# Design review: a minibinder against an activator of Hsp90 ATPase homologue

The target is the Activator of Hsp90 ATPase homologue 1/2-like C-terminal domain-containing protein from Microbacteriaceae.

Target sequence: MSDHARIKGHTVTRTVHIEGSRAHVWRALTDPEVMVKWFGDGVEFAALEPGATGSIHWDDYGSFPIEITEVVPDGSFGFRWSGIPAEQLDEYSTHVRFTLADAGSGTDVTVIESGFDTLPGGTRYRRERLEQNREGWDVELDELALLFEGVTG

Starting binder sequence: MEVISKNNVSEEDLKDVKEIIIYIPNPKGSLPNFIKVELEVGGITLEELKEIYKKYVKKYKKSPVFQLVKNGKVIIADFAEEDEELFKELE

This is the structural model for those sequences.
Amino acid sequence: MSDHARIKGHTVTRTVHIEGSRAHVWRALTDPEVMVKWFGDGVEFAALEPGATGSIHWDDYGSFPIEITEVVPDGSFGFRWSGIPAEQLDEYSTHVRFTLADAGSGTDVTVIESGFDTLPGGTRYRRERLEQNREGWDVELDELALLFEGVTG
Amino acid sequence: MEVISKNNVSEEDLKDVKEIIIYIPNPKGSLPNFIKVELEVGGITLEELKEIYKKYVKKYKKSPVFQLVKNGKVIIADFAEEDEELFKELE
């Protein structure tokens, strides 16, 4: 059973159970054509490897640059992204890391987003962003899980 | 373009500001989600900026951050919780 996202210090964490193989879930986390079904309106990466840059776009809010930090096929995927719209990623970013583990006939996905204490602005804004992203990971990972409901094979 | 991040806006930060861009976390959205408001100004006082801050906190129940745009510089800041008078008005 999937838990809701929770805050630990300056991080958000959540584990969700997904009724799909690790390989299929891995593709949903790392293939821009699948990512746009649960995460953003447009996704671009220069390559799927550490150090590669790209962006995630929402039609109403603009583009958020990213830099991939970790790629372990079928195992983990990490990136840094901007806390506000920008042309280029800078030190004012948070880090997102997904890890995948076999769980019965499906896959457990754990997300950890960290670095909210480094965002621009003051402590009130950082606290609001932490709480917003806690709620956001509940929404986004529920959408990810829905991609795998009713699918066999 | 120089970008400076601060925990609290000062009167010096407002000197010669030409544009204010306000980012407010969207209470109804998924990640990432902001309401963006752009204001062109011919000068602004600290009290005027605090009134704008209070307006958006009351409207959206979220704390904004400001980008204060000057020639060649952007200051990213909000108001610190140590401003007891401001935050009493937001209760």

All structures and binding effects described here come from computation, not from measurement.

## The binder's loops and third strand

Trial 1 makes the swap V65E in a loop of the starting binder, and the predicted effect is negative. V65 rests against target Y125, a small hydrophobic side chain meeting an aromatic ring. Glutamate would bring a charge to that contact, which is plausibly unfavorable, but the variant cannot be placed on the target reliably enough to check. The starting design remains the current lead.

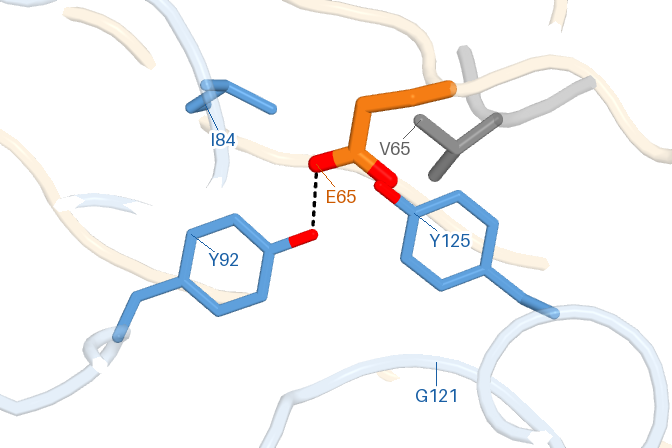
V65E, with the old side chain in gray, the new one in orange, and target residues I84, Y92, G121 and Y125 in blue. Only one of the repeated predictions is pictured each time, with dashes for its possible hydrogen bonds; the description keeps to bonds found in a majority of the models.

Trial 2, I35M, is inferior to the current lead by the score. Binder I35 lies in the third strand and has no lasting contact with the target, and the methionine variant has no dependable bound model, so contacts do not explain the result. One possibility is that a β-branched residue supports this strand better than a flexible one.

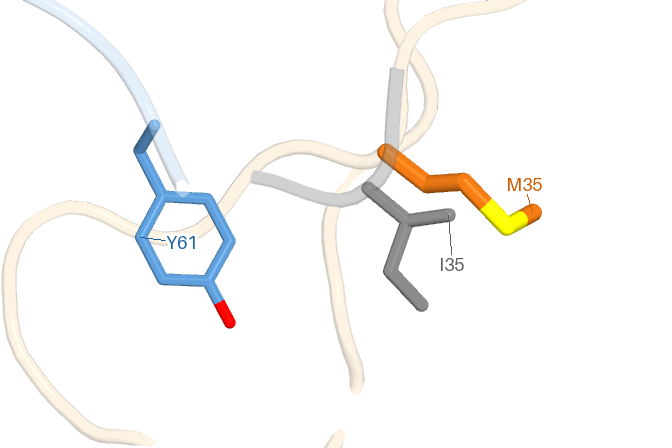
The I35M swap, shown with target Y61.

In trial 3, F34Y has a negative predicted effect. Binder F34, on the same strand, lies against target F64 and G83. Tyrosine adds only a hydroxyl, but that group needs room and a hydrogen-bond partner, and this site may offer neither. How the variant sits on the target is uncertain, and phenylalanine stays.

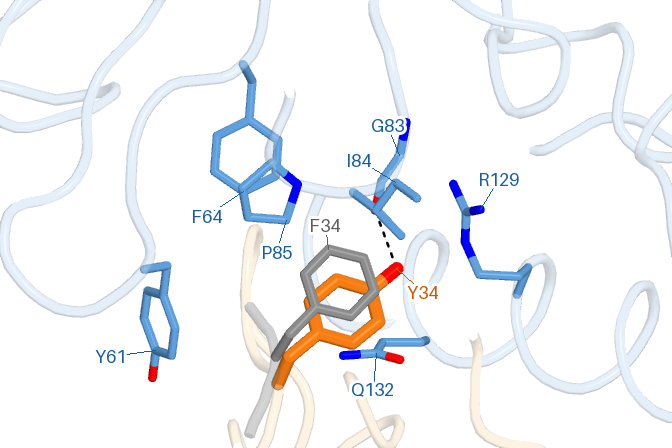
F34Y among target Y61, F64, G83, I84, P85, R129 and Q132.

Trial 4 combines two loop swaps, P32S and V65Y, and the pair is inferior by the score. In the current lead, binder P32 touches target W58 and F64, while V65 touches target Y125. Serine could loosen one loop, and tyrosine could crowd the other. With no trustworthy placement of the variant and both swaps made together, neither can be singled out.

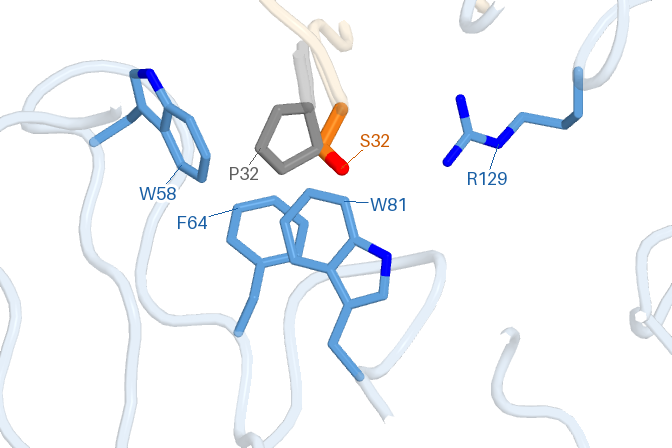
P32S, with target W58, F64, W81 and R129.

Trial 5 makes P32N alone, and the predicted effect is positive. Where proline lay against target W58 and F64, asparagine lies against F64 and W81. Its side chain hydrogen-bonds to target R129 and N133, and its backbone also bonds to N133. Meanwhile, binder L31 gives up its backbone hydrogen bonds to target W58 and E140.

This part of the target has polar groups next to its aromatic rings, and a compact amide that both donates and accepts hydrogen bonds probably suits that mixture. Proline's ring cannot make such bonds, and serine may be too short, though it is never tested alone. P32N is carried forward in the current lead.

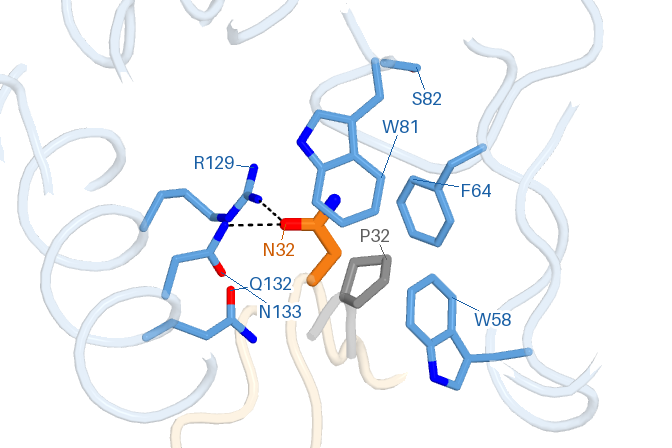
P32N, surrounded by target W58, F64, W81, S82, R129, Q132 and N133.

With G29V, trial 6 gives a design that is inferior by the score. Binder G29, in the same loop, makes no persistent target contact, and valine only grazes target Q132. Other contacts appear: binder S30 meets target E135, and binder N32 and D78 hydrogen-bond to the backbones of target S82 and G122, respectively. These gains do not account for the decline. The loop may need a backbone shape that glycine adopts more easily than valine.

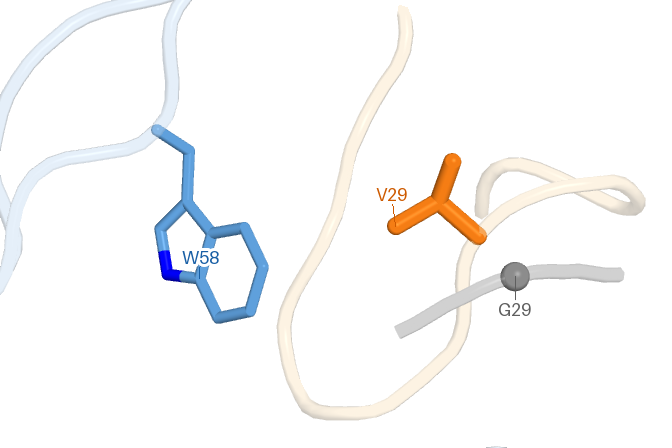
The G29V swap, shown with target W58.

## The fifth strand and target P120

Trial 7 tries I76L, and the predicted effect is about neutral. Binder I76, in the fifth strand, contacts target Y92 and P120. Leucine keeps P120 and trades Y92 for I84, while binder D78 gains a hydrogen bond to the backbone of target G122. The site seems to accept either of these equally sized hydrophobic side chains. The current lead keeps I76.

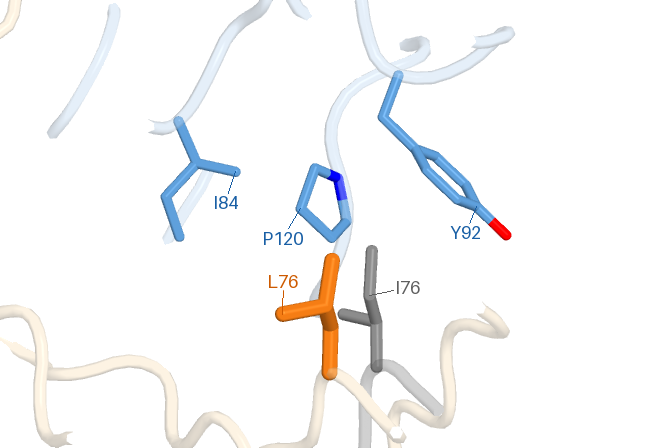
I76L beside target I84, Y92 and P120.

## The aromatic pocket and the helix bearing target Q132

Trial 8 pairs L31R with F34T, and the predicted effect is strongly negative. Binder L31 occupies a pocket formed by target F39, W81, N133, G136, W137 and E140. In the current lead, binder F34 rests on target F64, I84, P85 and R129.

The variant yields no reliable bound arrangement. Arginine would put a charge among aromatic rings, while threonine would remove much of the neighboring hydrophobic surface. Either could be costly, and the trial does not separate them.

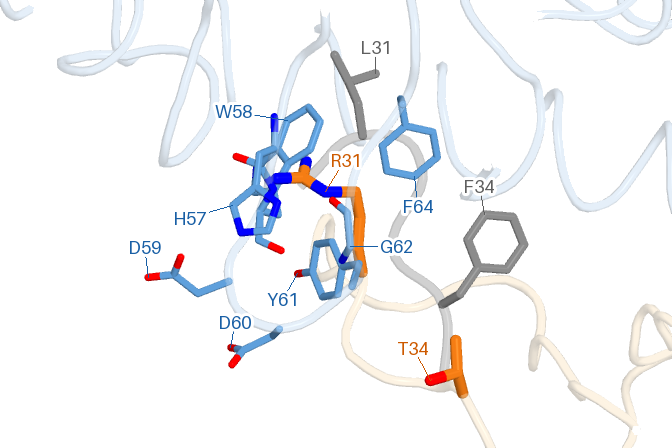
L31R and F34T, with the variant laid onto the earlier design's pose near target H57, W58, D59, D60, Y61, G62 and F64.

S30G, the swap in trial 9, is superior by the score. Binder S30 by now only brushes target E140, whereas glycine makes a backbone hydrogen bond to target Q132. Losing the side chain seems to cost little, and glycine's freedom may let the loop turn its backbone toward the target helix. The current lead now carries S30G and P32N.

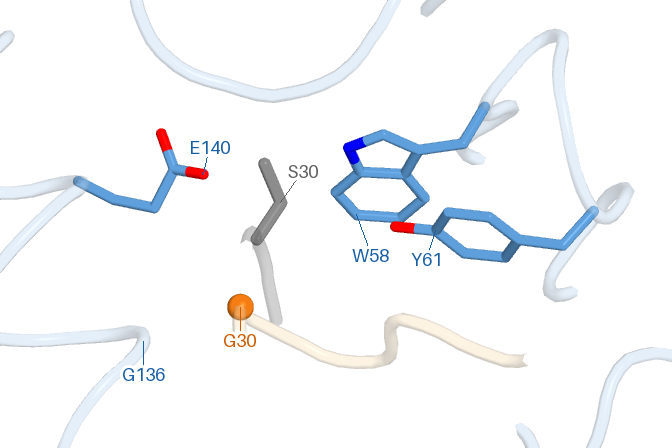
S30G, with target W58, Y61, G136 and E140.

Trial 10 introduces N26L in the same loop and is far inferior by the score. Binder N26 has only a glancing contact with target Q132. The backbone of L26 hydrogen-bonds to that residue, and binder N33 gains a hydrogen bond to target Y61. However, the backbone bonds from binder G30 to target Q132 and from binder L31 to target Y61 disappear. Asparagine often stabilizes turns, so it may help hold this loop in shape despite contributing little directly.

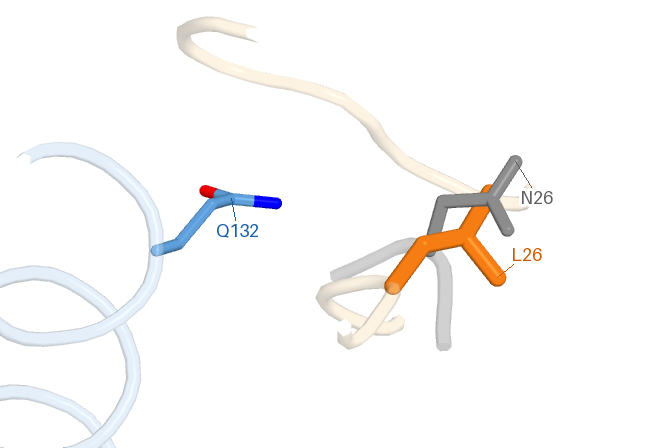
N26L next to target Q132.

For G30Y in trial 11, the predicted effect is strongly negative. Binder G30's backbone bond to target Q132 gives way to a tyrosine lying along target E135, G136, V139 and E140. Binder L31 gains backbone bonds to target Q132 but loses its bond to Y61. Binder N32 gains a bond to the backbone of target S82 but loses its own backbone bond to N133, and binder S63 leaves target Y125.

The large ring probably displaces the loop, at a cost that its added contact cannot repay. Glycine, which also outperforms serine here, is retained.

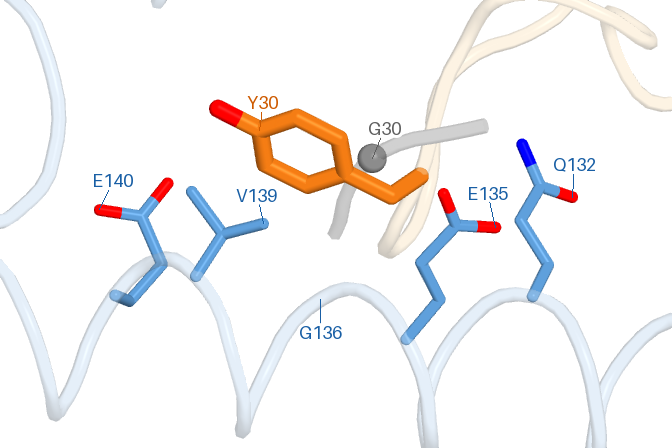
G30Y alongside target Q132, E135, G136, V139 and E140.

## The patch around target Y92 and Y125

Trial 12 makes S5I and D83H together, with a negative predicted effect. Binder S5, in the first strand, touches target Y92, and isoleucine reaches P120 as well. Binder D83, in the second helix, has a marginal contact with target R124 that histidine does not maintain. Removing a negative charge near that arginine could hurt, as could the bulk of isoleucine, but the contacts do not settle which matters.

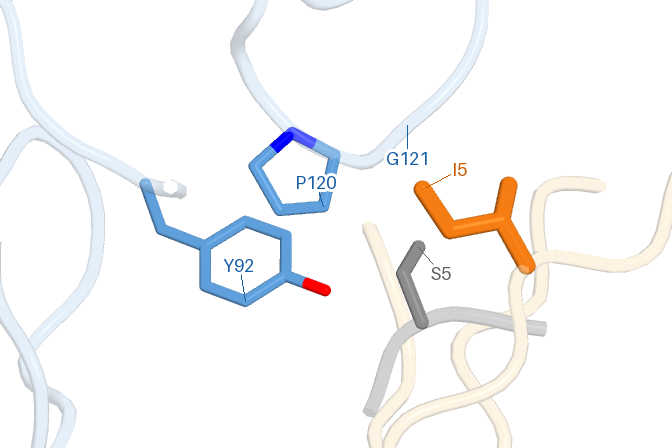
S5I, with target Y92, P120 and G121.

In trial 13, the combination of S5V and P64A is superior by the score. Binder V5 touches target Y92, as serine does. Binder P64, in a loop, has no stable target contact, while alanine just reaches target Y125. These small changes explain little. Valine may suit both the strand and the aromatic neighbor, and alanine may relax the loop, but the credit belongs to the pair. Both join S30G and P32N in the current lead.

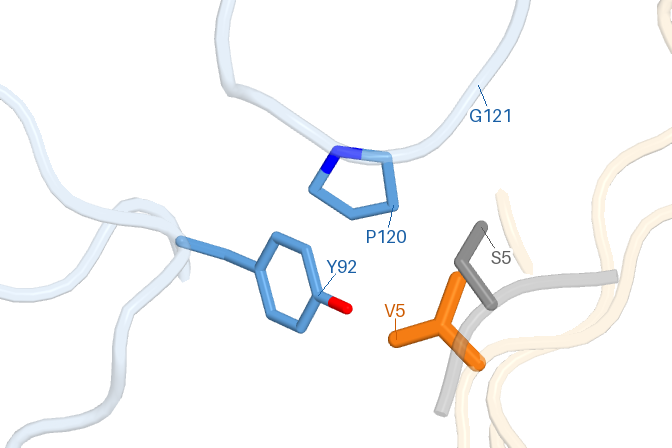
S5V, with target Y92, P120 and G121.

## The interface rim and the pocket around binder L31

Trial 14 brings in P27S and K54R, and their predicted effect is negative. Binder P27 has no sustained contact with the target, and serine only skims target E135. Position 54, in the binder's first helix, makes no consistent contact as either residue. The backbone bond from binder G30 to target Q132 is lost, which suggests that proline helps organize the loop, although a contribution from K54R cannot be excluded.

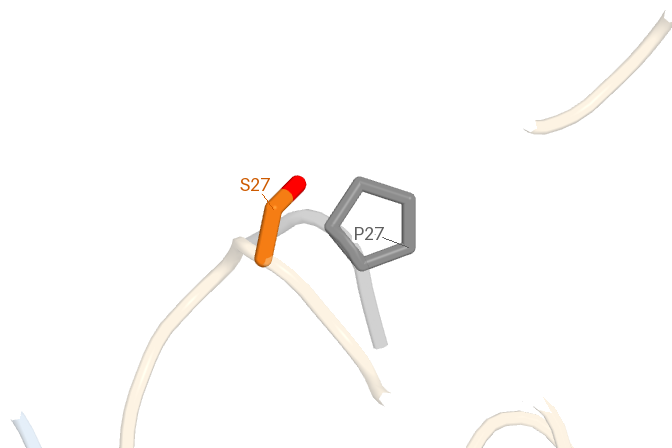
P27S, with no target residue close enough to be drawn.

Trial 15, L31Y with Q67R, is far inferior to the current lead by the score. Binder Y31 keeps leucine's contacts with target F39, W81, N133, G136 and W137 and adds W58, but it loses the E140 contact and the backbone bond to Y61. Binder position 67, in the fourth strand, touches target I84 before and after. A rigid, hydroxyl-bearing ring fitting the pocket poorly is a plausible cause, though the added charge at 67 may also matter.

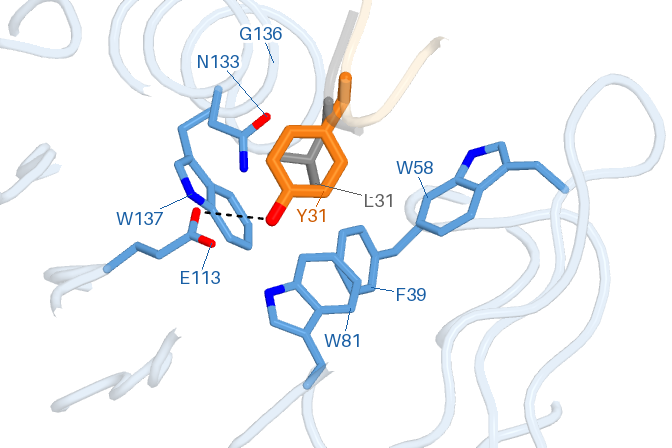
L31Y among target F39, W58, W81, E113, N133, G136 and W137.

Trial 16 tests K61Q in a binder loop, and the predicted effect is negative. Both lysine and glutamine make only faint contact with target E128, so the contacts offer no explanation. Losing a longer-range attraction between lysine and that glutamate is one possibility. K61 stays.

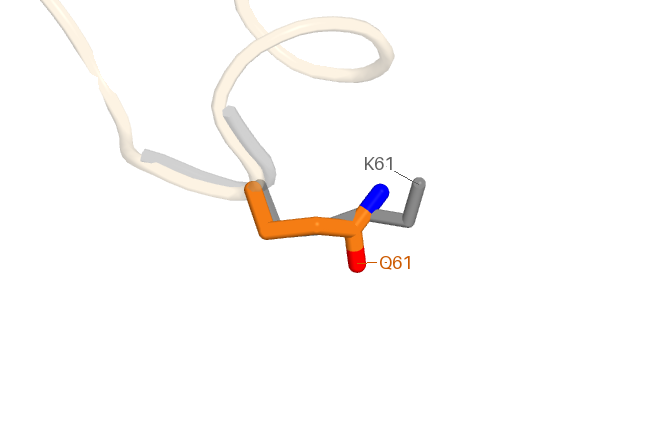
K61Q, with no target residue near enough to be shown.

## The interface as a whole

The best design is the one from trial 13, carrying S5V, S30G, P32N and P64A. It is far superior to the start by the score, and its interface is predicted with confidence.

Final binder sequence: MEVIVKNNVSEEDLKDVKEIIIYIPNPKGGLNNFIKVELEVGGITLEELKEIYKKYVKKYKKSAVFQLVKNGKVIIADFAEEDEELFKELE

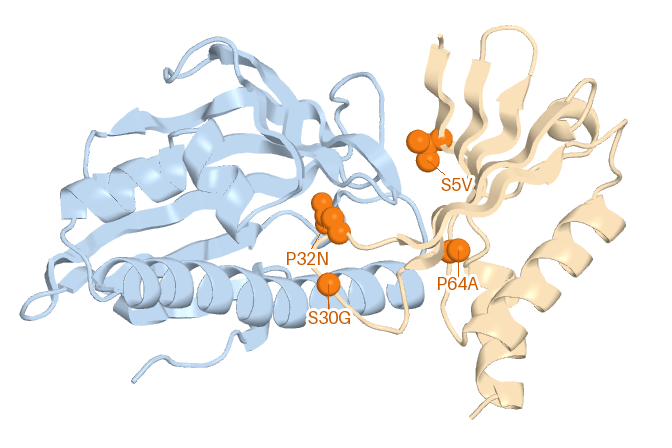
The whole final complex, with the target in pale blue, the binder in pale orange, and side chains that differ from the start as orange spheres.

The predictions favor an interface centered on binder positions 30 to 34. Glycine is preferred at 30, where its backbone bonds to target Q132, as does that of binder N33. Leucine at 31 fills the pocket lined by target F39, W81 and W137. Asparagine at 32 supplies an amide for target R129 and N133, and phenylalanine at 34 covers target Y61, F64, I84, P85 and R129.

Around that center, the modelled interface uses modest hydrophobic side chains: binder V5 on target Y92, V65 on target Y125, and isoleucine or leucine at 76 on target P120. V5 is favored together with A64. Binder Y23 and F87 add aromatic contacts with target P85 and R124, respectively. Charges are complementary at the rim, with binder K61 and K62 near target E128 and binder E91 forming a salt bridge with target R124.

The predictions disfavor bulk at binder positions 29 and 30, tyrosine at 34, glutamate at 65 and, in paired swaps, arginine or tyrosine at 31. They also favor keeping binder N26 and I35, although these have little or no contact with the target. Extra contacts alone are a poor guide: the computed results favor preserving the central loop's shape and its backbone hydrogen bonds to target Y61, Q132 and N133.